Changing a minibinder against an ASCH domain-containing protein

The target is an ASCH domain-containing protein from Bacillota: MEFFFVFQNRTFDREQQGGYLWAPDGCRAHWQKMRSVTCGDIIFHSYQRKIVAISIAKTDCYTARRPTELAIEQLWDDQGLRVDCDYYLLPSTLDTHGIMSDLLKLQPKKYAPFNKSGKGNRGYLFDCSASMASFLLNALIQSDSNREVIQHFQKILLNL

The starting binder: MTPEEQLANELNENIRRRLGADAKVNVKQGERGGKAVFKIRIEVQGRTFRFVVEFLPLEDPSVRMFLIKLLANTIAKKVAREIRKAQQ

Folding the sequences together gives this model.
């Protein structure tokens, strides 16, 4: 089981409602990270500097055209990479700005979501280390509205 | 469909995806220490696996299904790993 971190600042509502991740197929390393996703992998979703959802990949990564709801420049011939996902919308979101010093320490050394100044790196999908994932889950349970479900989520991951 | 049937279906789908093999899955609900549990038996490729796991009996069906999917994926990954390890 692998963990990923995605920035969906322009697309979260549409991608969440459609139940997927989609990125253009390119040669850049961050676009190619989509190819690493397999069924059952866990994704943390960032929207406007907040963790707003956790998802489970329903499929391995596969090739698909740009969904029509994502066509903002009339580019309808884009081949891309898609993962279908089951989204869990967090009852209480988590501000990444207020925890950035911990995220910078815990994020992976390669393909990490944040640069040294704590801003999101250019790209879409990034690696999330196991320690970063554990930290995010622990931060989420500090909110009462998240606690019961996220504690159970943690129990499933730890005991199995 | 009951939560037991949902979990059994998700386990079968996940094991088939990971191993290319059909599994015989039995899921029963029980109690342990006043908490709801699933008692799970999986037979696949001549091996038998047993799990007893707590389940959160939430009223929201979508949240319940999300947790069932997580549980099924986690168990199926462990089963697949054990089978692949035995084949080396």
């Amino acid at each position: 089981m692998e963990f990923f971190f995605v920035f969906q600042n322009r697309t979260f509502d549409r991608e969440q409602q459609g139940g997927y991740l989609w990125a253009p197929d390119g040669c850049r390393a961050h676009w190619q990270k989509m190819r690493s996703v397999t069924c059952g992998d866990i994704i943390f979703h960032s929207y406007q500097r907040k963790i707003v959802a956790i998802s489970i990949a329903k499929t391995d990564c596969y090739t698909a055209r740009r969904p029509t709801e994502l066509a903002i420049e009339q580019l309808w011939d884009d081949q891309g990479l898609r993962v279908d996902c089951d989204y869990y919308l967090l009852p209480s979101t988590l501000d990444t700005h207020g925890i950035m010093s911990d995220l910078l320490k815990l994020q992976p050394k390669k393909y990490a979501p944040f640069n040294k100044s704590g801003k999101g790196n250019r790209g879409y999908l990034f690696d999330c280390s196991a320690s970063m994932a554990s930290f995010l889950l622990n931060a989420l349970i500090q909110s009462d509205s998240n606690r019961e479900v996220i504690q159970h989520f943690q129990k499933i991951l730890l005991n199995l | 469909m009951t939560p037991e049937e949902q979990l059994a279906n998700e386990l079968n789908e996940n094991i088939r995806r990971r191993l290319g093999a059909d599994a015989k899955v039995n899921v029963k609900q029980g109690e342990r220490g006043g908490k709801a549990v699933f008692k799970i038996r999986i037979e696949v490729q001549g091996r038998t696996f047993r799990f007893v796991v707590e389940f959160l009996p939430l009223e929201d069906p979508s949240v319940r299904m999300f947790l069932i999917k997580l549980l099924a994926n986690t168990i199926a990954k462990k089963v697949a790993r054990e089978i692949r390890k035995a084949q080396q």

Every structure and outcome here comes from prediction, and none from a binding experiment.

1. Problem: What does N73->H/K77->R, in the binder's second helix, do to the starting design? Solution: The mutant is predicted to bind better and becomes the current lead. H73 keeps the asparagine's contact with target G40 and adds target I56, while R77 rests on target M1 as the lysine did. The ring's extra contact may be the benefit, but neither change is tried alone.

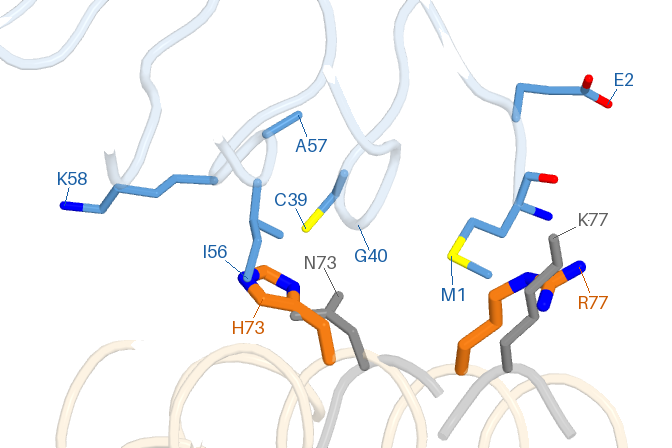
N73->H/K77->R near target M1, G40 and I56, with old side chains gray, new ones orange and target residues blue. Each close-up shows one of several predicted models, with close polar atoms joined by dashes; a bond that most other predictions lack is treated as absent in the text.

2. Problem: How does E54->H/L58->F, in the third strand and following loop, compare with the current lead? Solution: The two are level in silico, so the lead stays. F58 lies against target E148, V149 and H152, more fully than leucine, but H54 gives up a salt bridge to target K155. Gain and loss may cancel.

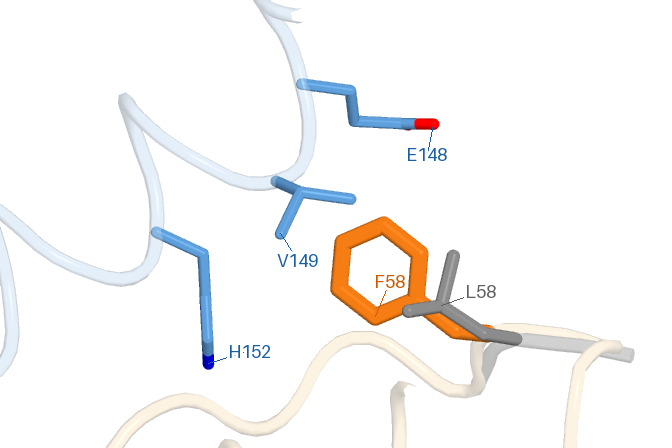
L58->F beside target E148, V149 and H152.

3. Problem: What follows from R18->V in the first helix with F66->I in the second? Solution: Predicted binding is far worse, and the binder cannot be placed with confidence. In the lead, R18 hydrogen-bonds to the backbone of target C39, and F66 sits among target I56, D86, Y87, Y88 and F153. Valine's side chain cannot make that bond, and isoleucine lacks the broad ring; either loss could matter.

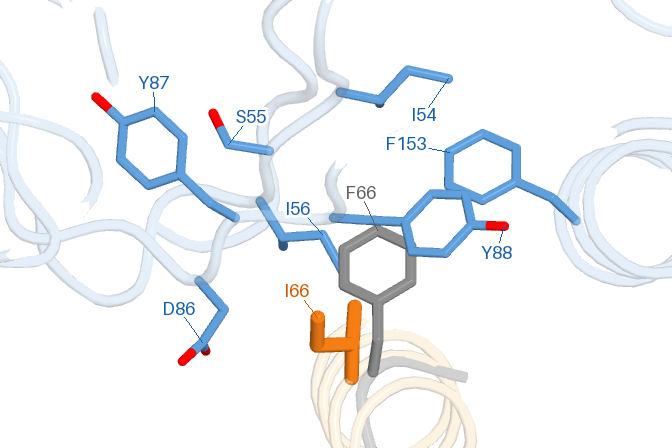
F66->I, laid onto the earlier pose, with target I56, Y88 and F153.

4. Problem: And F55->M/F66->H, which puts a different ring at 66? Solution: This mutant underperforms badly in silico, again without a reliable pose. Loop residue F55 only grazes target H152, so suspicion falls on position 66, where histidine is probably too small and polar for a largely hydrophobic pocket.

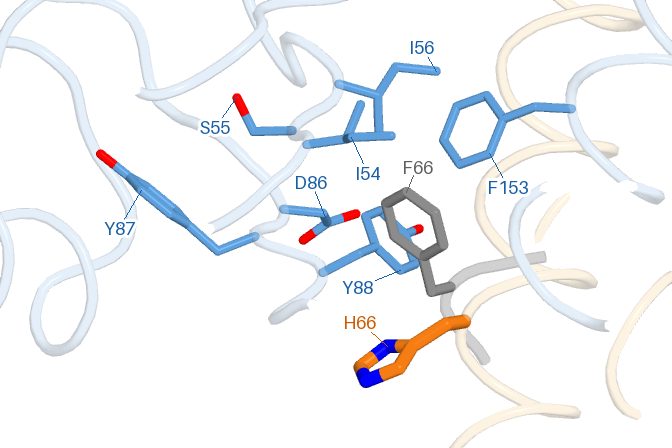
F66->H with target I56, Y88 and F153.

5. Problem: What about E13->R/R17->E/F66->W/I68->V, spread over both helices? Solution: Predicted binding is about the same, and the lead is retained. W66 adds target I54 and a hydrogen bond to the backbone of target D86, though it leaves Y87. E17 loses arginine's packing on target C39 and its bond to the target K58 backbone, possibly offsetting a gain at 66. Positions 13 and 68 make no lasting target contact.

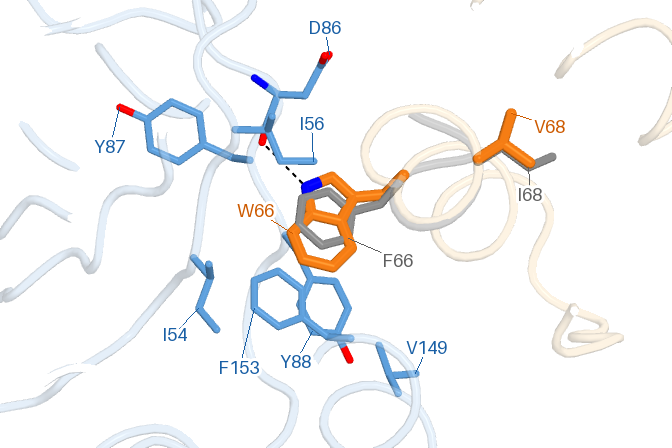
F66->W/I68->V with target I54, I56, D86, Y88 and F153.

6. Problem: How does T74->Y/R77->V, late in the second helix, fare? Solution: It is predicted to bind far worse. Threonine rests on target L160, and tyrosine extends this to M1, I156 and L157, but V77 loses target M1 and binder V53 leaves target L160. The bulky ring may disturb neighboring packing despite its own added contacts.

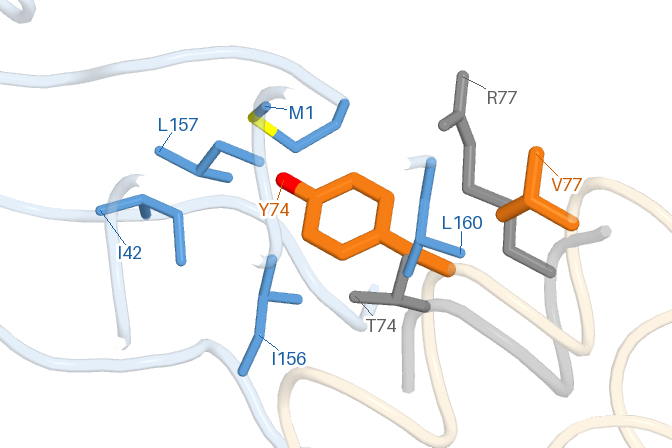
T74->Y/R77->V near target M1, I156, L157 and L160.

7. Problem: What happens with R18->Q/L71->F, one change in each helix? Solution: The mutant falls far below the lead in silico. F71 packs against target H152 and I156, where leucine made only light contact with I156 and L160. Yet Q18 drops the bond to target C39, perhaps for lack of reach, and binder V53 loses target L160.

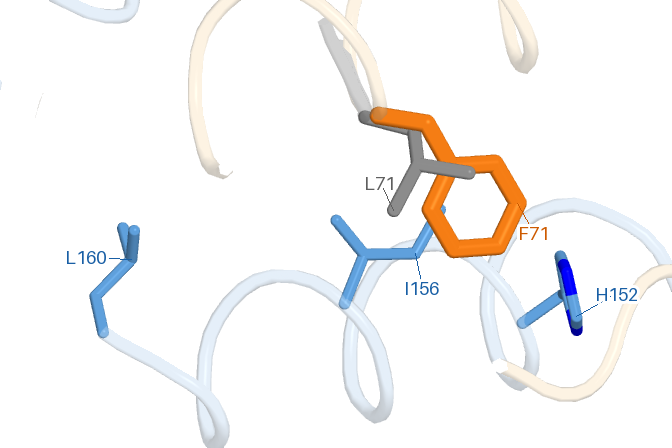
L71->F beside target H152, I156 and L160.

8. Problem: What if two hydrophobic residues grow, in V53->I/L70->F? Solution: The binder is predicted to bind much worse. Its pose shifts, and neither new residue holds a steady contact. Previously, strand residue V53 met target L160, and helix residue L70 nestled against target I56, F153 and I156. That space may have little room to spare.

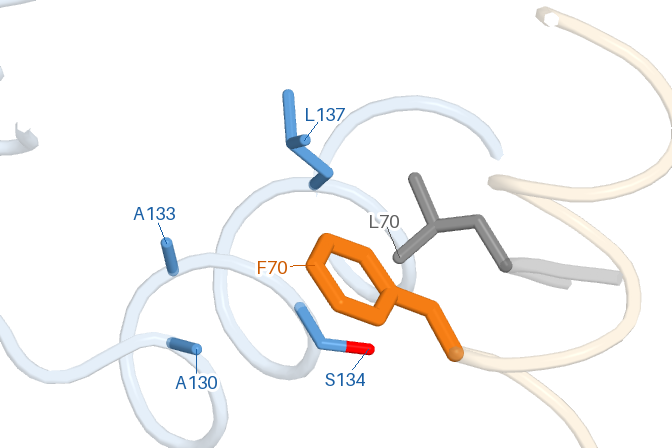
L70->F, with the old binder laid onto the new pose, and target A130, A133, S134 and L137.

9. Problem: How does F70 do within E54->Q/L67->I/L70->F/R77->E? Solution: The combination underperforms by a wide margin in silico. F70 keeps leucine's partners and adds target M1, I42 and L157, and E77 bonds to the target M1 backbone. However, I67 loses target V149 and F153, and Q54 cannot form the salt bridge to target K155. Both F70 mutants fare poorly, which suggests a poor fit without isolating it.

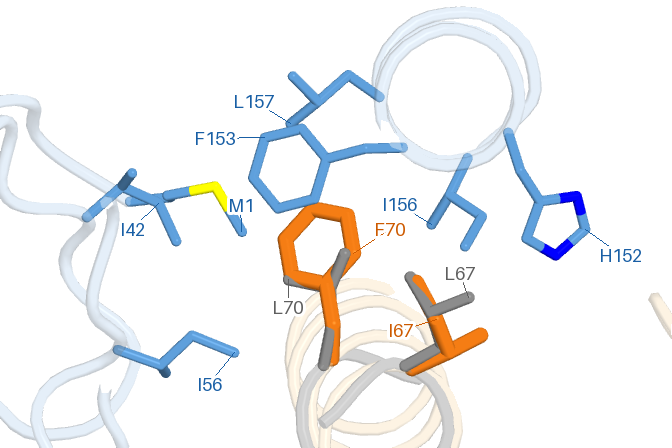
L70->F/L67->I among target I42, I56, H152, F153 and I156.

10. Problem: What comes of pairing a loop change with tyrosine at 74, in L56->Q/T74->Y? Solution: Far worse binding is predicted. Polar Q56 gives up leucine's packing on target E148 and only brushes H152. Y74 touches target M1 and L160, but binder V53 again loses L160. The repeated pattern casts suspicion on the tyrosine.

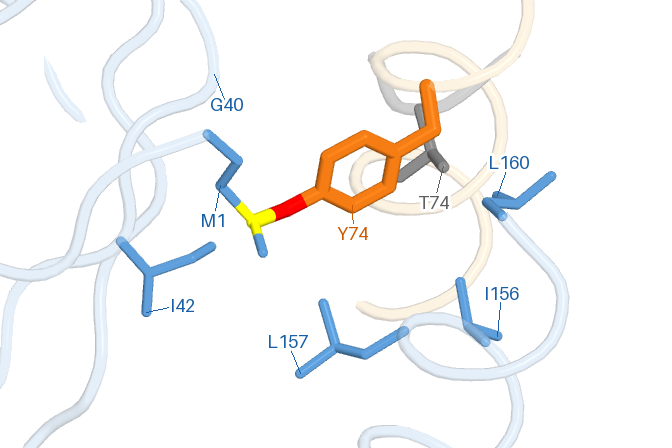
T74->Y near target M1 and L160.

11. Problem: Where does H73->F/I75->M, in the second helix, leave us? Solution: It underperforms in silico. F73 keeps target G40 but trades I56 for M1 and C39, while M75 packs more closely on target L160. Binder R18 loses its bond to target C39, possibly because the new ring intrudes there.

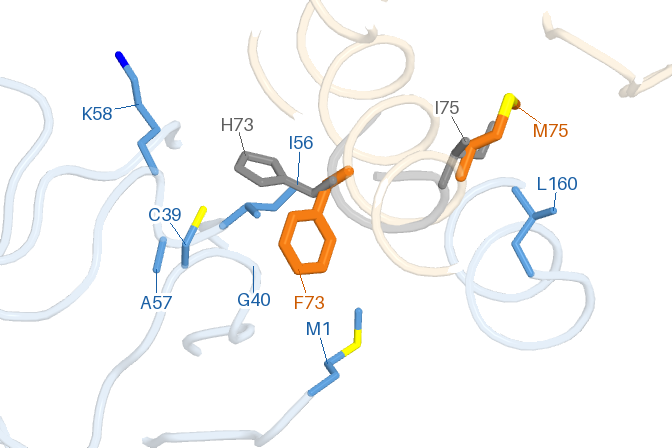
H73->F/I75->M with target M1, C39, G40, I56 and L160.

12. Problem: What does E54->D/F66->W do? Solution: This mutant outperforms the current lead in silico and replaces it. The shorter D54 keeps the salt bridge to target K155 and also packs against it. W66 again reaches target I54 and bonds to the target D86 backbone, using an NH that phenylalanine lacks. With R17 intact, that gain may now show, though D54 could share the credit.

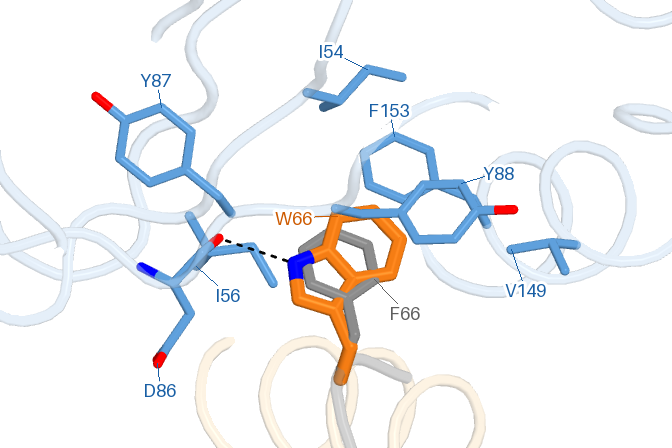
F66->W among target I54, I56, D86, Y88 and F153.

13. Problem: How does the new lead respond to V53->A/K69->V? Solution: Its predicted binding becomes much worse. A53 no longer reaches target L160, and V69 exchanges a salt bridge with target D86 for contact with target I56. Binder R17 and R18 also let go of target C39, so the disturbance seems to spread beyond the changed sites.

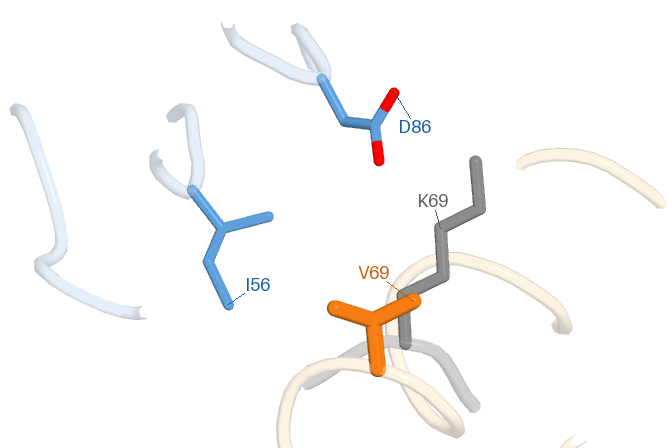
K69->V beside target I56 and D86.

14. Problem: What of the more polar N14->E/F55->H/L58->E/I75->K? Solution: It matches the lead in silico and is not kept. Positions 14 and 55 still barely meet the target, E58 loosens its contact with target E148, and K75 swaps packing on target L160 for a hydrogen bond to N159. These sites probably lie at a tolerant rim.

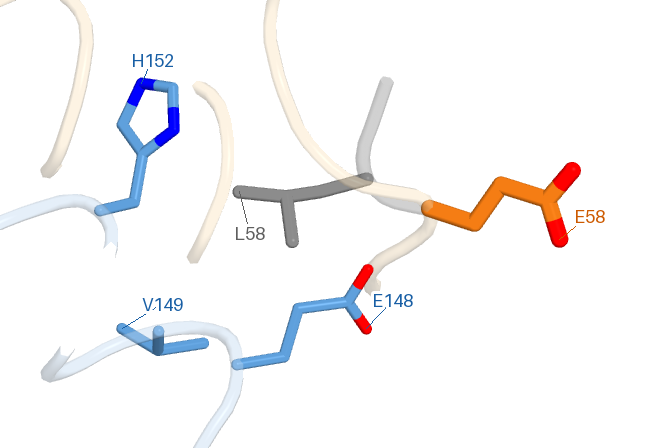
L58->E near target E148, V149 and H152.

15. Problem: What results from L56->I/L58->I in the loop with K69->R/T74->R in the second helix? Solution: The mutant is predicted to bind better and takes over as the current lead. R74 keeps target L160, packs on L157, bonds to its backbone and forms a salt bridge with target E2, as binder R77 now does too. R69 preserves the bridge to target D86. Binder I56 leaves target H152, which binder P57 and I58 take up. Flexible, charged R74 plausibly suits this site as tyrosine did not, although four changes share the result.

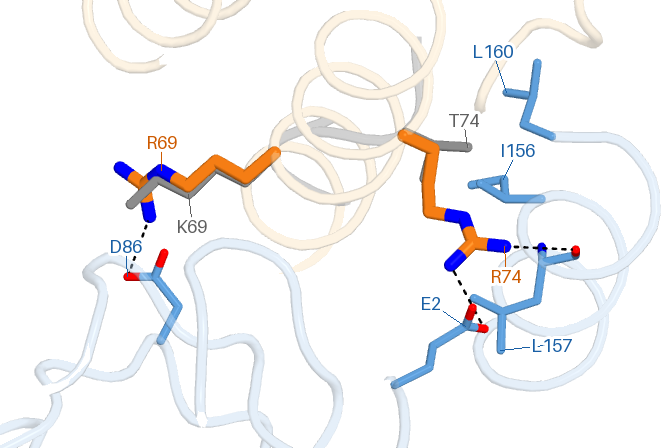
T74->R/K69->R with target E2, D86, L157 and L160.

16. Problem: What is the effect of R18->Q/F55->I/L70->P/K78->E? Solution: The mutant underperforms severely in silico, and no dependable pose emerges. In the lead, L70 contacts target I56, F153, I156 and L157; proline removes much of that side chain and tends to break helices. It is a likely cause, but R18's bond to target C39 and K78's contact with target L160 are also at stake.

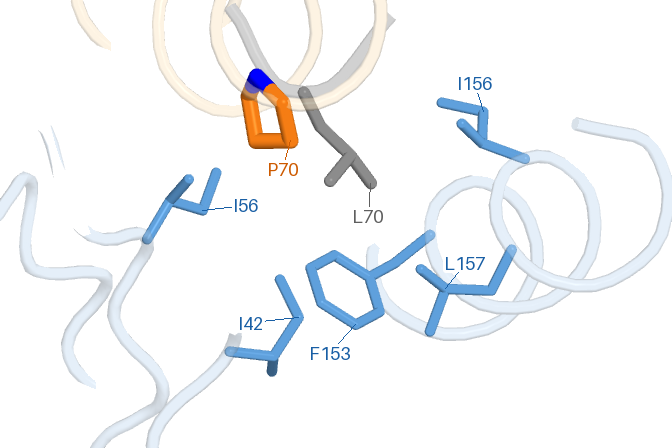
L70->P, laid onto the earlier pose, with target I56, F153, I156 and L157.

17. Problem: How does F55->L/R69->K compare? Solution: Predicted binding is essentially unchanged, and the lead stands. L55 skims target H152 as phenylalanine did, and K69 maintains the salt bridge with target D86. Either positive side chain appears to serve.

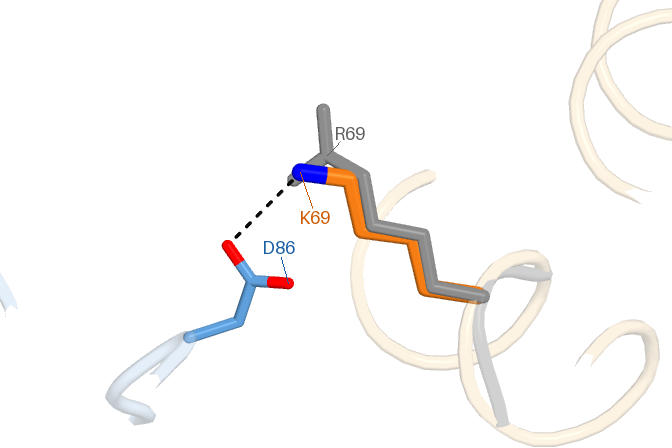
R69->K beside target D86.

The best design is mutant 15, which also carries the changes of mutants 1 and 12 and is predicted to bind far better than the start: MTPEEQLANELNENIRRRLGADAKVNVKQGERGGKAVFKIRIEVQGRTFRFVVDFIPIEDPSVRMWLIRLLAHRIARKVAREIRKAQQ

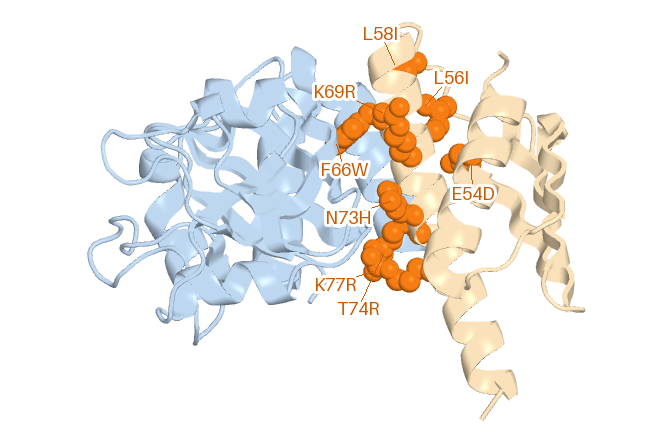
The final complex, with the target pale blue, the binder pale orange and side chains that differ from the start as orange spheres.

What does this target want? The predictions favor an interface carried by the binder's second helix. Position 66 takes a large aromatic residue, with tryptophan both packing among target I54, I56, Y88 and F153 and bonding to the D86 backbone. Leucines at 67, 70 and 71 cover target H152, F153 and I156, while binder H73 meets target G40 and I56.

Around this core, the predictions favor lysine or arginine at 69 for target D86, arginines at 74 and 77 for target E2 (77 also reaches D41), and arginines at 17 and 18 beside target C39. Binder V53 rests on target L160, whereas positions 55 and 58 accept varied side chains.

The changes to avoid, all judged in combination with others, are isoleucine or histidine at 66, phenylalanine or proline at 70, tyrosine at 74, and loss of R18 or the charge at 69. Extra contacts from a bulkier side chain often fail to improve predicted binding when existing ones are lost.